The target is a bacterial RidA family protein.

Target sequence: MTRLAARAALGTGLALATLPAYAESNSNPTRRLSMNIIQTDQAPAAIGPYSQAVSRNGLLFISGQLGLDPASGEMADGTEAQTRRALRNLVAILDAAGLTPAHVLKATIYVADMDDFALVNRLYAEVFQPPFPAREVVQAARLPRDGRVEISAIAAE

Starting minibinder sequence: MKTIEELAFDFAYDFAREHGLTEIVRPQYYDDGSIVLLLRGRVRNPDGTPTPEYNWAILEFSE

A model of the two together, with the target as the first chain:
């Protein structure tokens, strides 16, 4: 069994100057990832080889959100409930990154049935206000979990 | 059969959840197999809005 020794230091502030110097003063990692990983339990957990969102250079890339309940993982019933839940999950991930819907540059919406577009569009407009992000809406042959809607976004700080 | 990296991130996700931290900043890996993760989350006003300040933790993992 692999053993893991962990040390933790905690702090509050605008910068890292008050944290132990080890992580700040270690200038020679062999590999450094240049992206931040976003996670929150206010959106459905990532249950596969993906993150809820990642950011780099002021850009946030948010994984496609389904109408799943963050706590139970249950899919909401029907397009309206799934759309409200997908939008709420998206907003929760934005909030975890310190952003709001106003920071979204592009939203991508997948629908199972384009006849749902007017409903999805109405609910979308409750979350996004002018000036609107760029947007595309596409009917997919099938969505994960047989969902009715999936929404992803790219945002900027 | 989890790797050291997988175990470190499992620990970090649980730690982040417990302390209200929402971001793992630029993971770092070293020749001796150690991993350093910086975790942070915004300090929140009573109404839930974020402030410019962060709560943060540095997690250092080694075998």
């Amino acid at each position: 069994m692999t053993r893991l020794a962990a040390r933790a230091a905690l702090g509050t502030g605008l910068a890292l100057a008050t944290l132990p110097a080890y992580a700040e003063s270690n200038s020679n990692p062999t590999r450094r990832l240049s992206m931040n990983i976003i996670q929150t339990d206010q959106a459905p957990a990532a249950i596969g080889p993906y993150s809820q969102a990642v950011s780099r250079n002021g850009l946030l890339f948010i994984s496609g959100q389904l109408g799943l309940d963050p706590a139970s993982g249950e899919m909401a019933d029907g397009t309206e409930a799934q759309t409200r839940r997908a939008l709420r999950n998206l907003v929760a991930i934005l909030d975890a990154a310190g952003l709001t819907p106003a920071h979204v540059l592009k939203a991508t919406i997948y629908v199972a049935d384009m006849d749902d577009f007017a409903l999805v569009n109405r609910l979308y407009a409750e979350v996004f206000q002018p000036p609107f992000p760029a947007r595309e809406v596409v009917q997919a042959a099938r969505l994960p979990r047989d969902g009715r809607v999936e929404i992803s976004a790219i945002a900027a700080e | 059969m989890k790797t050291i990296e997988e175990l470190a991130f499992d620990f970090a996700y649980d730690f982040a959840r417990e302390h209200g931290l929402t971001e793992i900043v630029r993971p770092q890996y070293y020749d001796d197999g150690s991993i350093v993760l910086l975790l942070r989350g915004r300090v929140r006003n009573p109404d839930g809005t974020p402030t410019p300040e962060y709560n943060w933790a540095i997690l250092e993992f080694s075998e």

All structures and binding effects here are computed estimates that await experimental testing.

Round 1 tries p.Leu38Arg, replacing a leucine on the binder's second strand that rests against target Leu16 and Leu19. The swap is predicted to reduce affinity greatly, so the starting design remains the baseline. No reliable bound arrangement emerges. In this pose, the target's leucines may be poor neighbours for a charge.

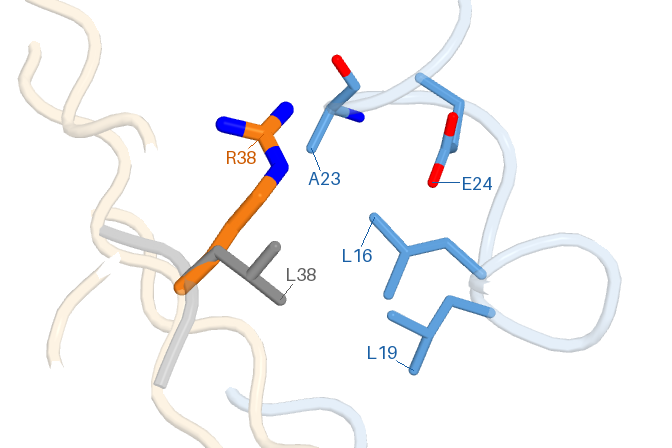
Binder p.Leu38Arg is overlaid on the earlier pose near target Leu16 and Leu19, with the old side chain gray, the new one orange and target residues blue. Here and below, any dashes link polar atoms that lie close in one sampled model; a bond that most other predictions lack is treated as absent in the text.

Round 2 makes p.Tyr29Gln + p.Tyr30Phe on the binder's first strand. Tyr29 pairs through backbone hydrogen bonds with target Thr30 and Arg31, while Tyr30 touches target Asn26, Asn28 and Pro29. The binder ends up with worse predicted binding, and the baseline stands. Its placement is uncertain, and neither swap can be blamed alone.

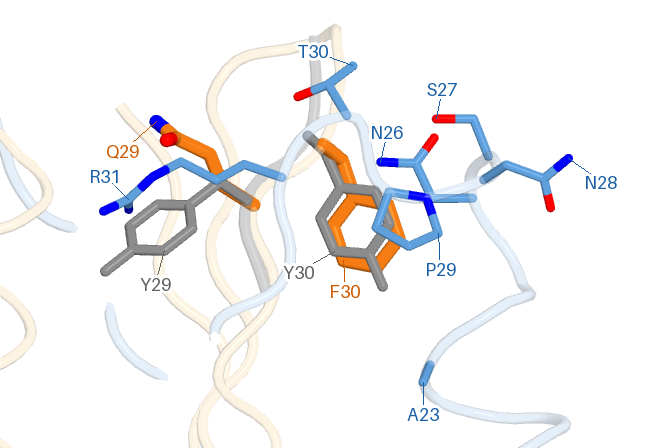
Binder p.Tyr29Gln + p.Tyr30Phe appears beside target Asn26 through Arg31.

Round 3 combines p.Ile4Phe + p.Trp56Ser. Ile4, in the binder's helix, touches target Thr2. Trp56, on its third strand, pairs with target Gly11 and lies against Gly11, Thr12 and Leu19. The binder shows a predicted gain in affinity, and both swaps enter the baseline. Phe4 reaches target Leu4 as well as Thr2, while Ser56 keeps the backbone pairing and meets target Leu14. The phenyl ring may add useful nonpolar contact, although the swaps are not tested separately.

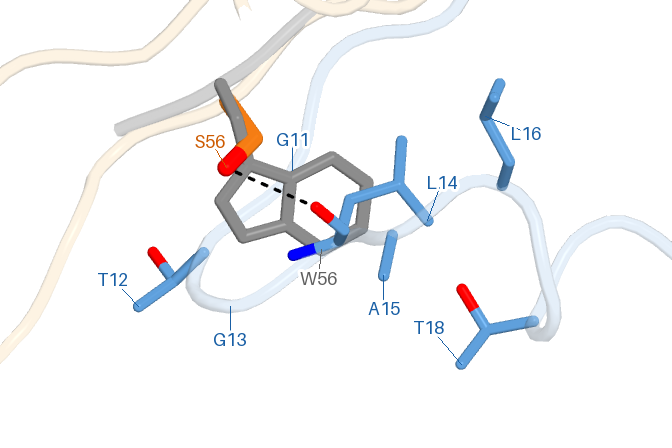
Binder p.Trp56Ser is shown with target Gly11, Thr12 and Leu14.

Round 4 introduces p.Arg17His + p.Ile24Tyr. Binder Arg17 contacts target Asp41 from the helix, and binder Ile24 pairs with target Ile37. With these swaps, engagement is expected to be severely impaired, and both are dropped. The variant has no dependable pose, so its contacts cannot explain the loss.

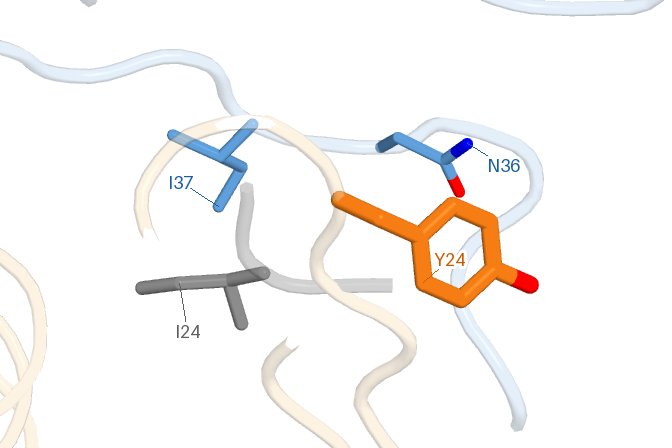
Binder p.Ile24Tyr is overlaid on the earlier pose beside target Asn36 and Ile37.

Round 5 tests p.Arg17Phe alone, again replacing the binder's arginine next to target Asp41. This is computed to be a strongly affinity-reducing change, and the baseline holds. Again no convincing complex forms. Both replacements tried here give up a dependable positive charge beside an aspartate, which suggests that this pose benefits from the attraction.

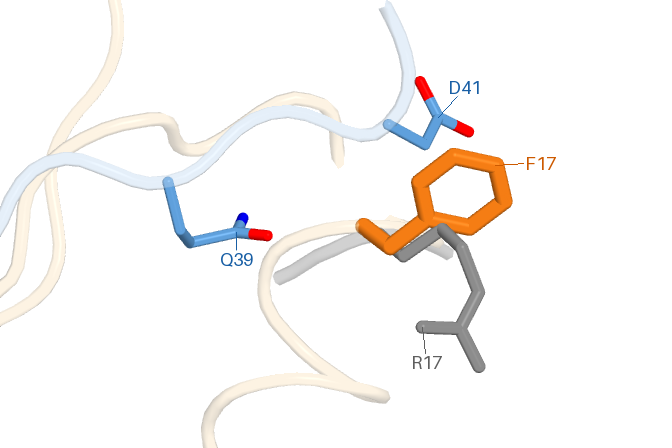
Binder p.Arg17Phe is overlaid on the earlier pose near target Gln39 and Asp41.

Round 6 makes p.Pro27Ile in the binder's first strand, where the proline pairs with and leans on target Leu33. The binder is predicted to bind better, and this becomes the baseline. The pose shifts, and Ile27 now pairs with and touches target Ile37. Binder Glu23 gains hydrogen bonds to target Thr40 and the Asp41 backbone, while the helix gives up contacts with target Thr2, Gln39 and Asp41. Isoleucine favors strands and supplies the backbone NH that proline lacks, which plausibly permits the new alignment.

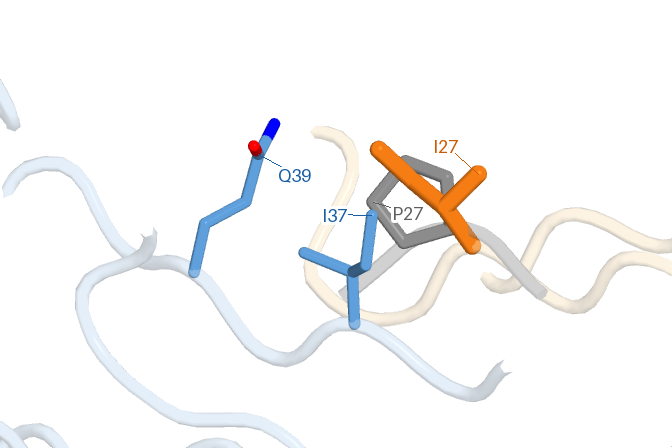
Binder p.Pro27Ile appears with target Ile37 and Gln39, with the old binder laid onto the new pose.

Round 7 tries p.Leu7Ser + p.Glu23Ser. Binder Leu7 sits against target Thr2 and Leu4, and binder Glu23 bonds to target Thr40 and the Asp41 backbone despite the nearby like charge. The variant shows a large computed loss in affinity and is set aside. Ser7 only grazes target Leu4, and Ser23 finds no lasting partner. Serine is probably too short at one or both sites.

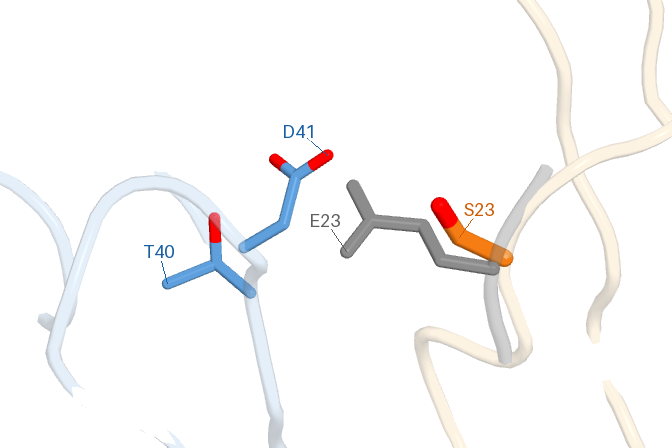
Binder p.Glu23Ser is shown beside target Thr40 and Asp41.

Round 8 places p.Ala8Trp + p.Phe11Met in the binder's helix. Ala8 hardly reaches target Leu4, whereas Phe11 covers target Leu4 and Ala6. Engagement is predicted to suffer badly, so the baseline stays. Trp8 adds no real contact for its bulk, and Met11 loses target Ala6. Either could contribute.

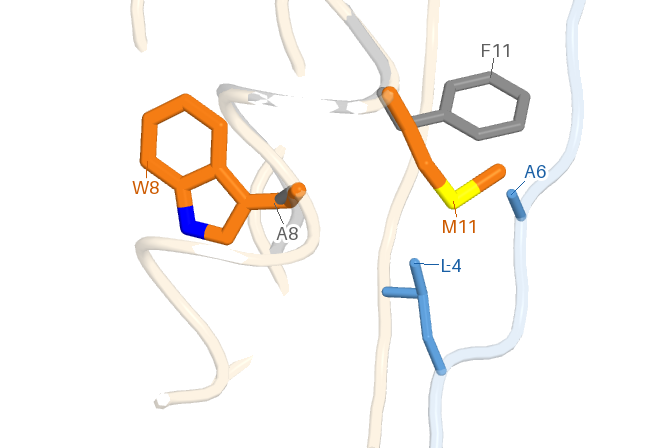
Binder p.Ala8Trp + p.Phe11Met appears with target Leu4 and Ala6.

Round 9 tests p.Phe61Leu, where the binder's third strand also meets target Leu4 and Ala6. The change is modelled as affinity-neutral and is not kept. Leu61 touches the same residues, suggesting that a nonpolar side chain can serve here without a ring.

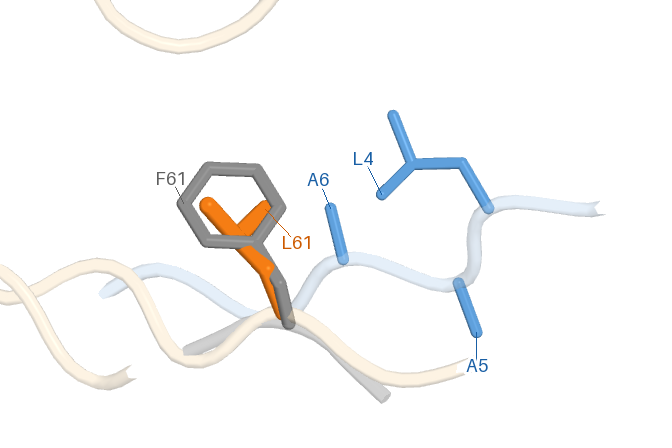
Binder p.Phe61Leu is shown against target Leu4, Ala5 and Ala6.

Round 10 combines p.Glu23Thr + p.Ile27Arg, altering the binder's hydrogen-bonding partner for target Thr40 and Asp41 and its nonpolar partner for target Ile37. Predicted binding ends up far worse, and neither swap is retained. Arg27 preserves the pairing and contact with target Ile37, but Thr23 only brushes target Asp41. Together with round 7, this points toward a role for Glu23, though neither round isolates it.

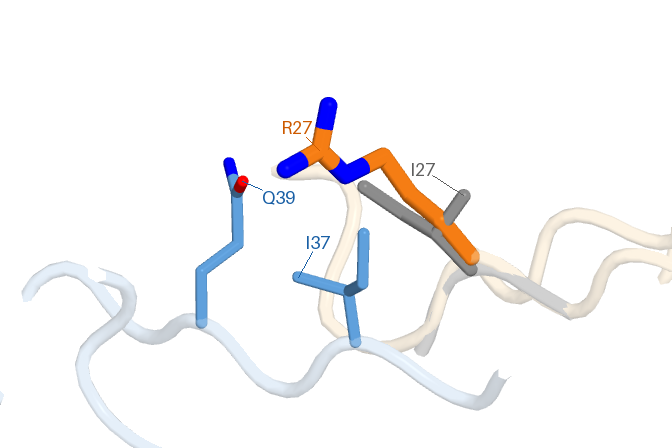
Binder p.Ile27Arg appears beside target Ile37 and Gln39.

Round 11 introduces p.Ile27Glu + p.Gln28Glu. Binder Ile27 lies along target Ile37, and binder Gln28 touches target Leu33 and Asn36. The computed affinity falls far below that of the baseline, which stands. No trustworthy pose is found. Adjacent negative charges may unsettle a strand that faces partly nonpolar neighbours.

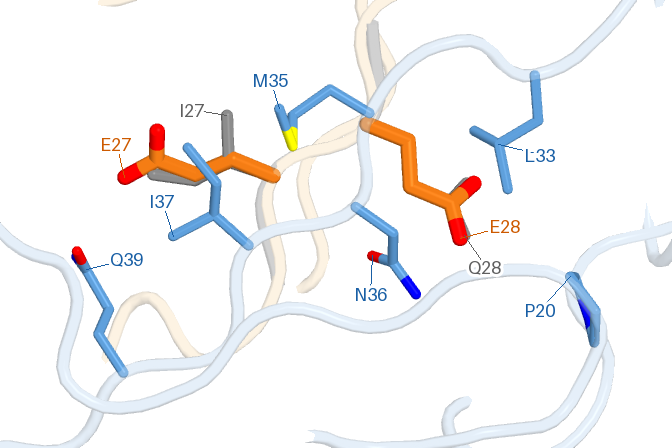
Binder p.Ile27Glu + p.Gln28Glu is overlaid on the earlier pose near target Leu33, Asn36 and Ile37.

Round 12 makes p.Ile24Pro, where the binder's backbone hydrogen-bonds to target Gln39. Engagement is expected to be greatly impaired, and Ile24 stays. Pro24 scarcely meets target Gln39, and its neighbours Glu23 and Val25 lose their packing against target Thr40 and Ala96, respectively. Proline's constrained ring and missing NH probably distort the strand.

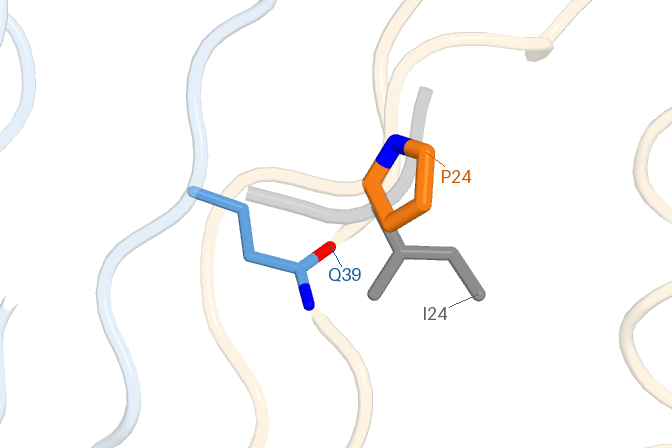
Binder p.Ile24Pro is shown with target Gln39.

Round 13 applies p.Leu38Arg to the current baseline, in which binder Leu38 touches target Leu16 but no longer Leu19. The swap is predicted to enhance affinity and is carried forward. Arg38 only skims target Ala17, while binder Arg26 gains a hydrogen bond to target Asn36 and a salt bridge to target Glu157. Those gains also appear with the neutral swap of round 9, so the contacts do not fully explain the result. The contrast with round 1 suggests that the intervening swaps and shifted pose make this site more welcoming to a charge.

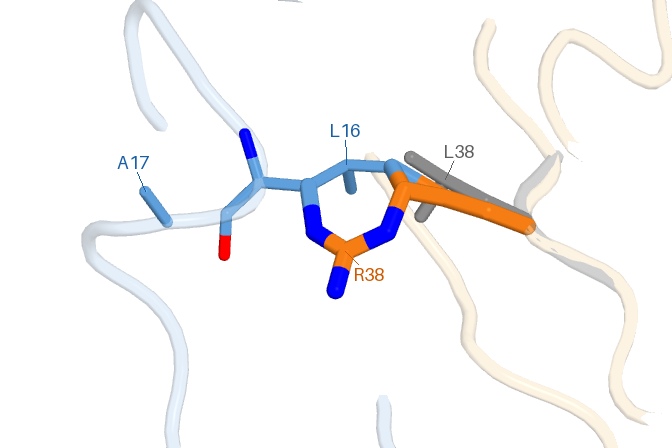
Binder p.Leu38Arg appears near target Leu16 and Ala17.

Round 14 tries p.Lys2Arg + p.Thr3Val at the binder's N-terminus, where both residues lightly touch target Thr2. The binder is predicted to bind about as well as before, and the baseline is unchanged. Val3 settles against target Thr2 while Arg2 has no stable contact, so this edge of the interface seems to matter little.

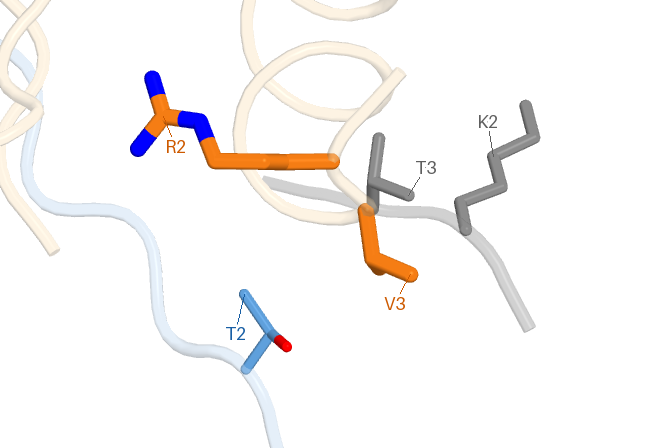
Binder p.Lys2Arg + p.Thr3Val is shown beside target Thr2.

Round 15 tests p.Glu60Asp. Binder Glu60 pairs with the backbone of target Arg7 and forms a salt bridge with target Arg31. The variant shows predicted parity in affinity with the baseline and is not adopted. Asp60 keeps both interactions and adds a salt bridge to target Arg7. Either acid appears to suit these arginines, and an added salt bridge need not bring a net benefit.

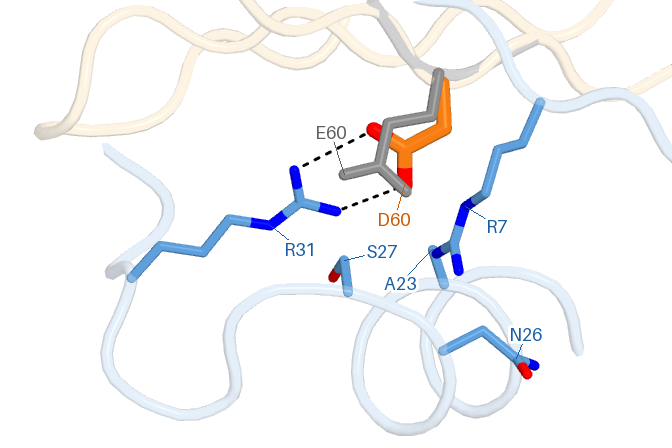
Binder p.Glu60Asp appears with target Arg7 and Arg31.

Round 16 makes p.Ser56Phe, where the binder's serine pairs with the backbone of target Gly11. Engagement is expected to be preserved, and Ser56 remains. Phe56 keeps the pairing and lays its ring against target Gly11 and Thr12. Tryptophan, serine and phenylalanine all support that backbone bond, which may matter more than side-chain size.

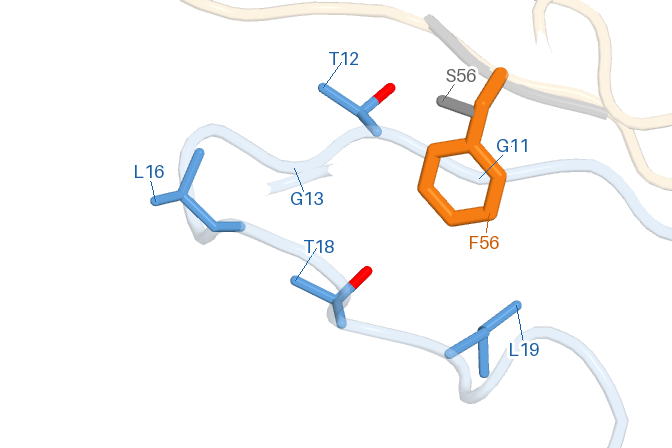
Binder p.Ser56Phe is shown near target Gly11 and Thr12.

The best design overall carries p.Ile4Phe + p.Pro27Ile + p.Leu38Arg + p.Trp56Ser. It is predicted to bind far better than the starting design, with a confidently modelled interface.

Final sequence: MKTFEELAFDFAYDFAREHGLTEIVRIQYYDDGSIVLRLRGRVRNPDGTPTPEYNSAILEFSE

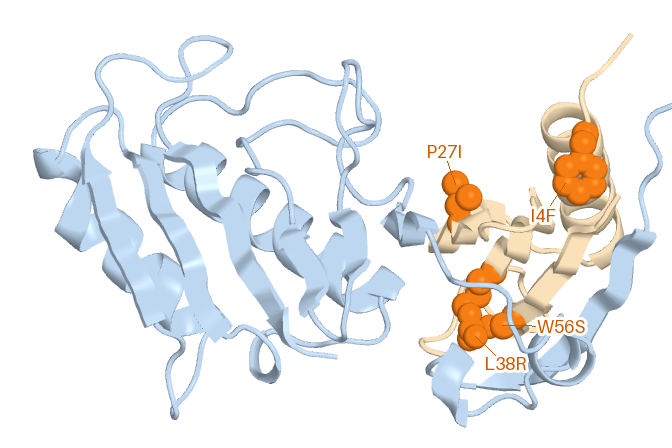
The whole final complex shows the target in pale blue and the binder in pale orange, with side chains that differ from the start as orange spheres.

The predictions favor a binder that pairs backbones with two stretches of this target. Binder positions 25, 27 and 29 follow target Ser34 through Gln39, and binder positions 56, 58, 60 and 62 follow target Ala5 through Gly11. The binder's first strand does best with strand-forming residues such as isoleucine at 24 and 27, and probably with Glu23 reaching target Thr40. Large nonpolar side chains at binder positions 4, 7, 11 and 61 suit the patch around target Thr2, Leu4 and Ala6. Either acid at binder position 60 complements target Arg31, position 56 accepts small or aromatic residues, and arginine at 38 is favored only in the later design with its shifted pose.

The predictions disfavor proline in the binder's first strand and, in the earlier pose, replacing its Arg17. On the less direct evidence of combined swaps, they also argue against shortening binder Leu7 or Glu23, reshaping helix positions 8 and 11 together, replacing both Tyr29 and Tyr30, and placing acids at both 27 and 28.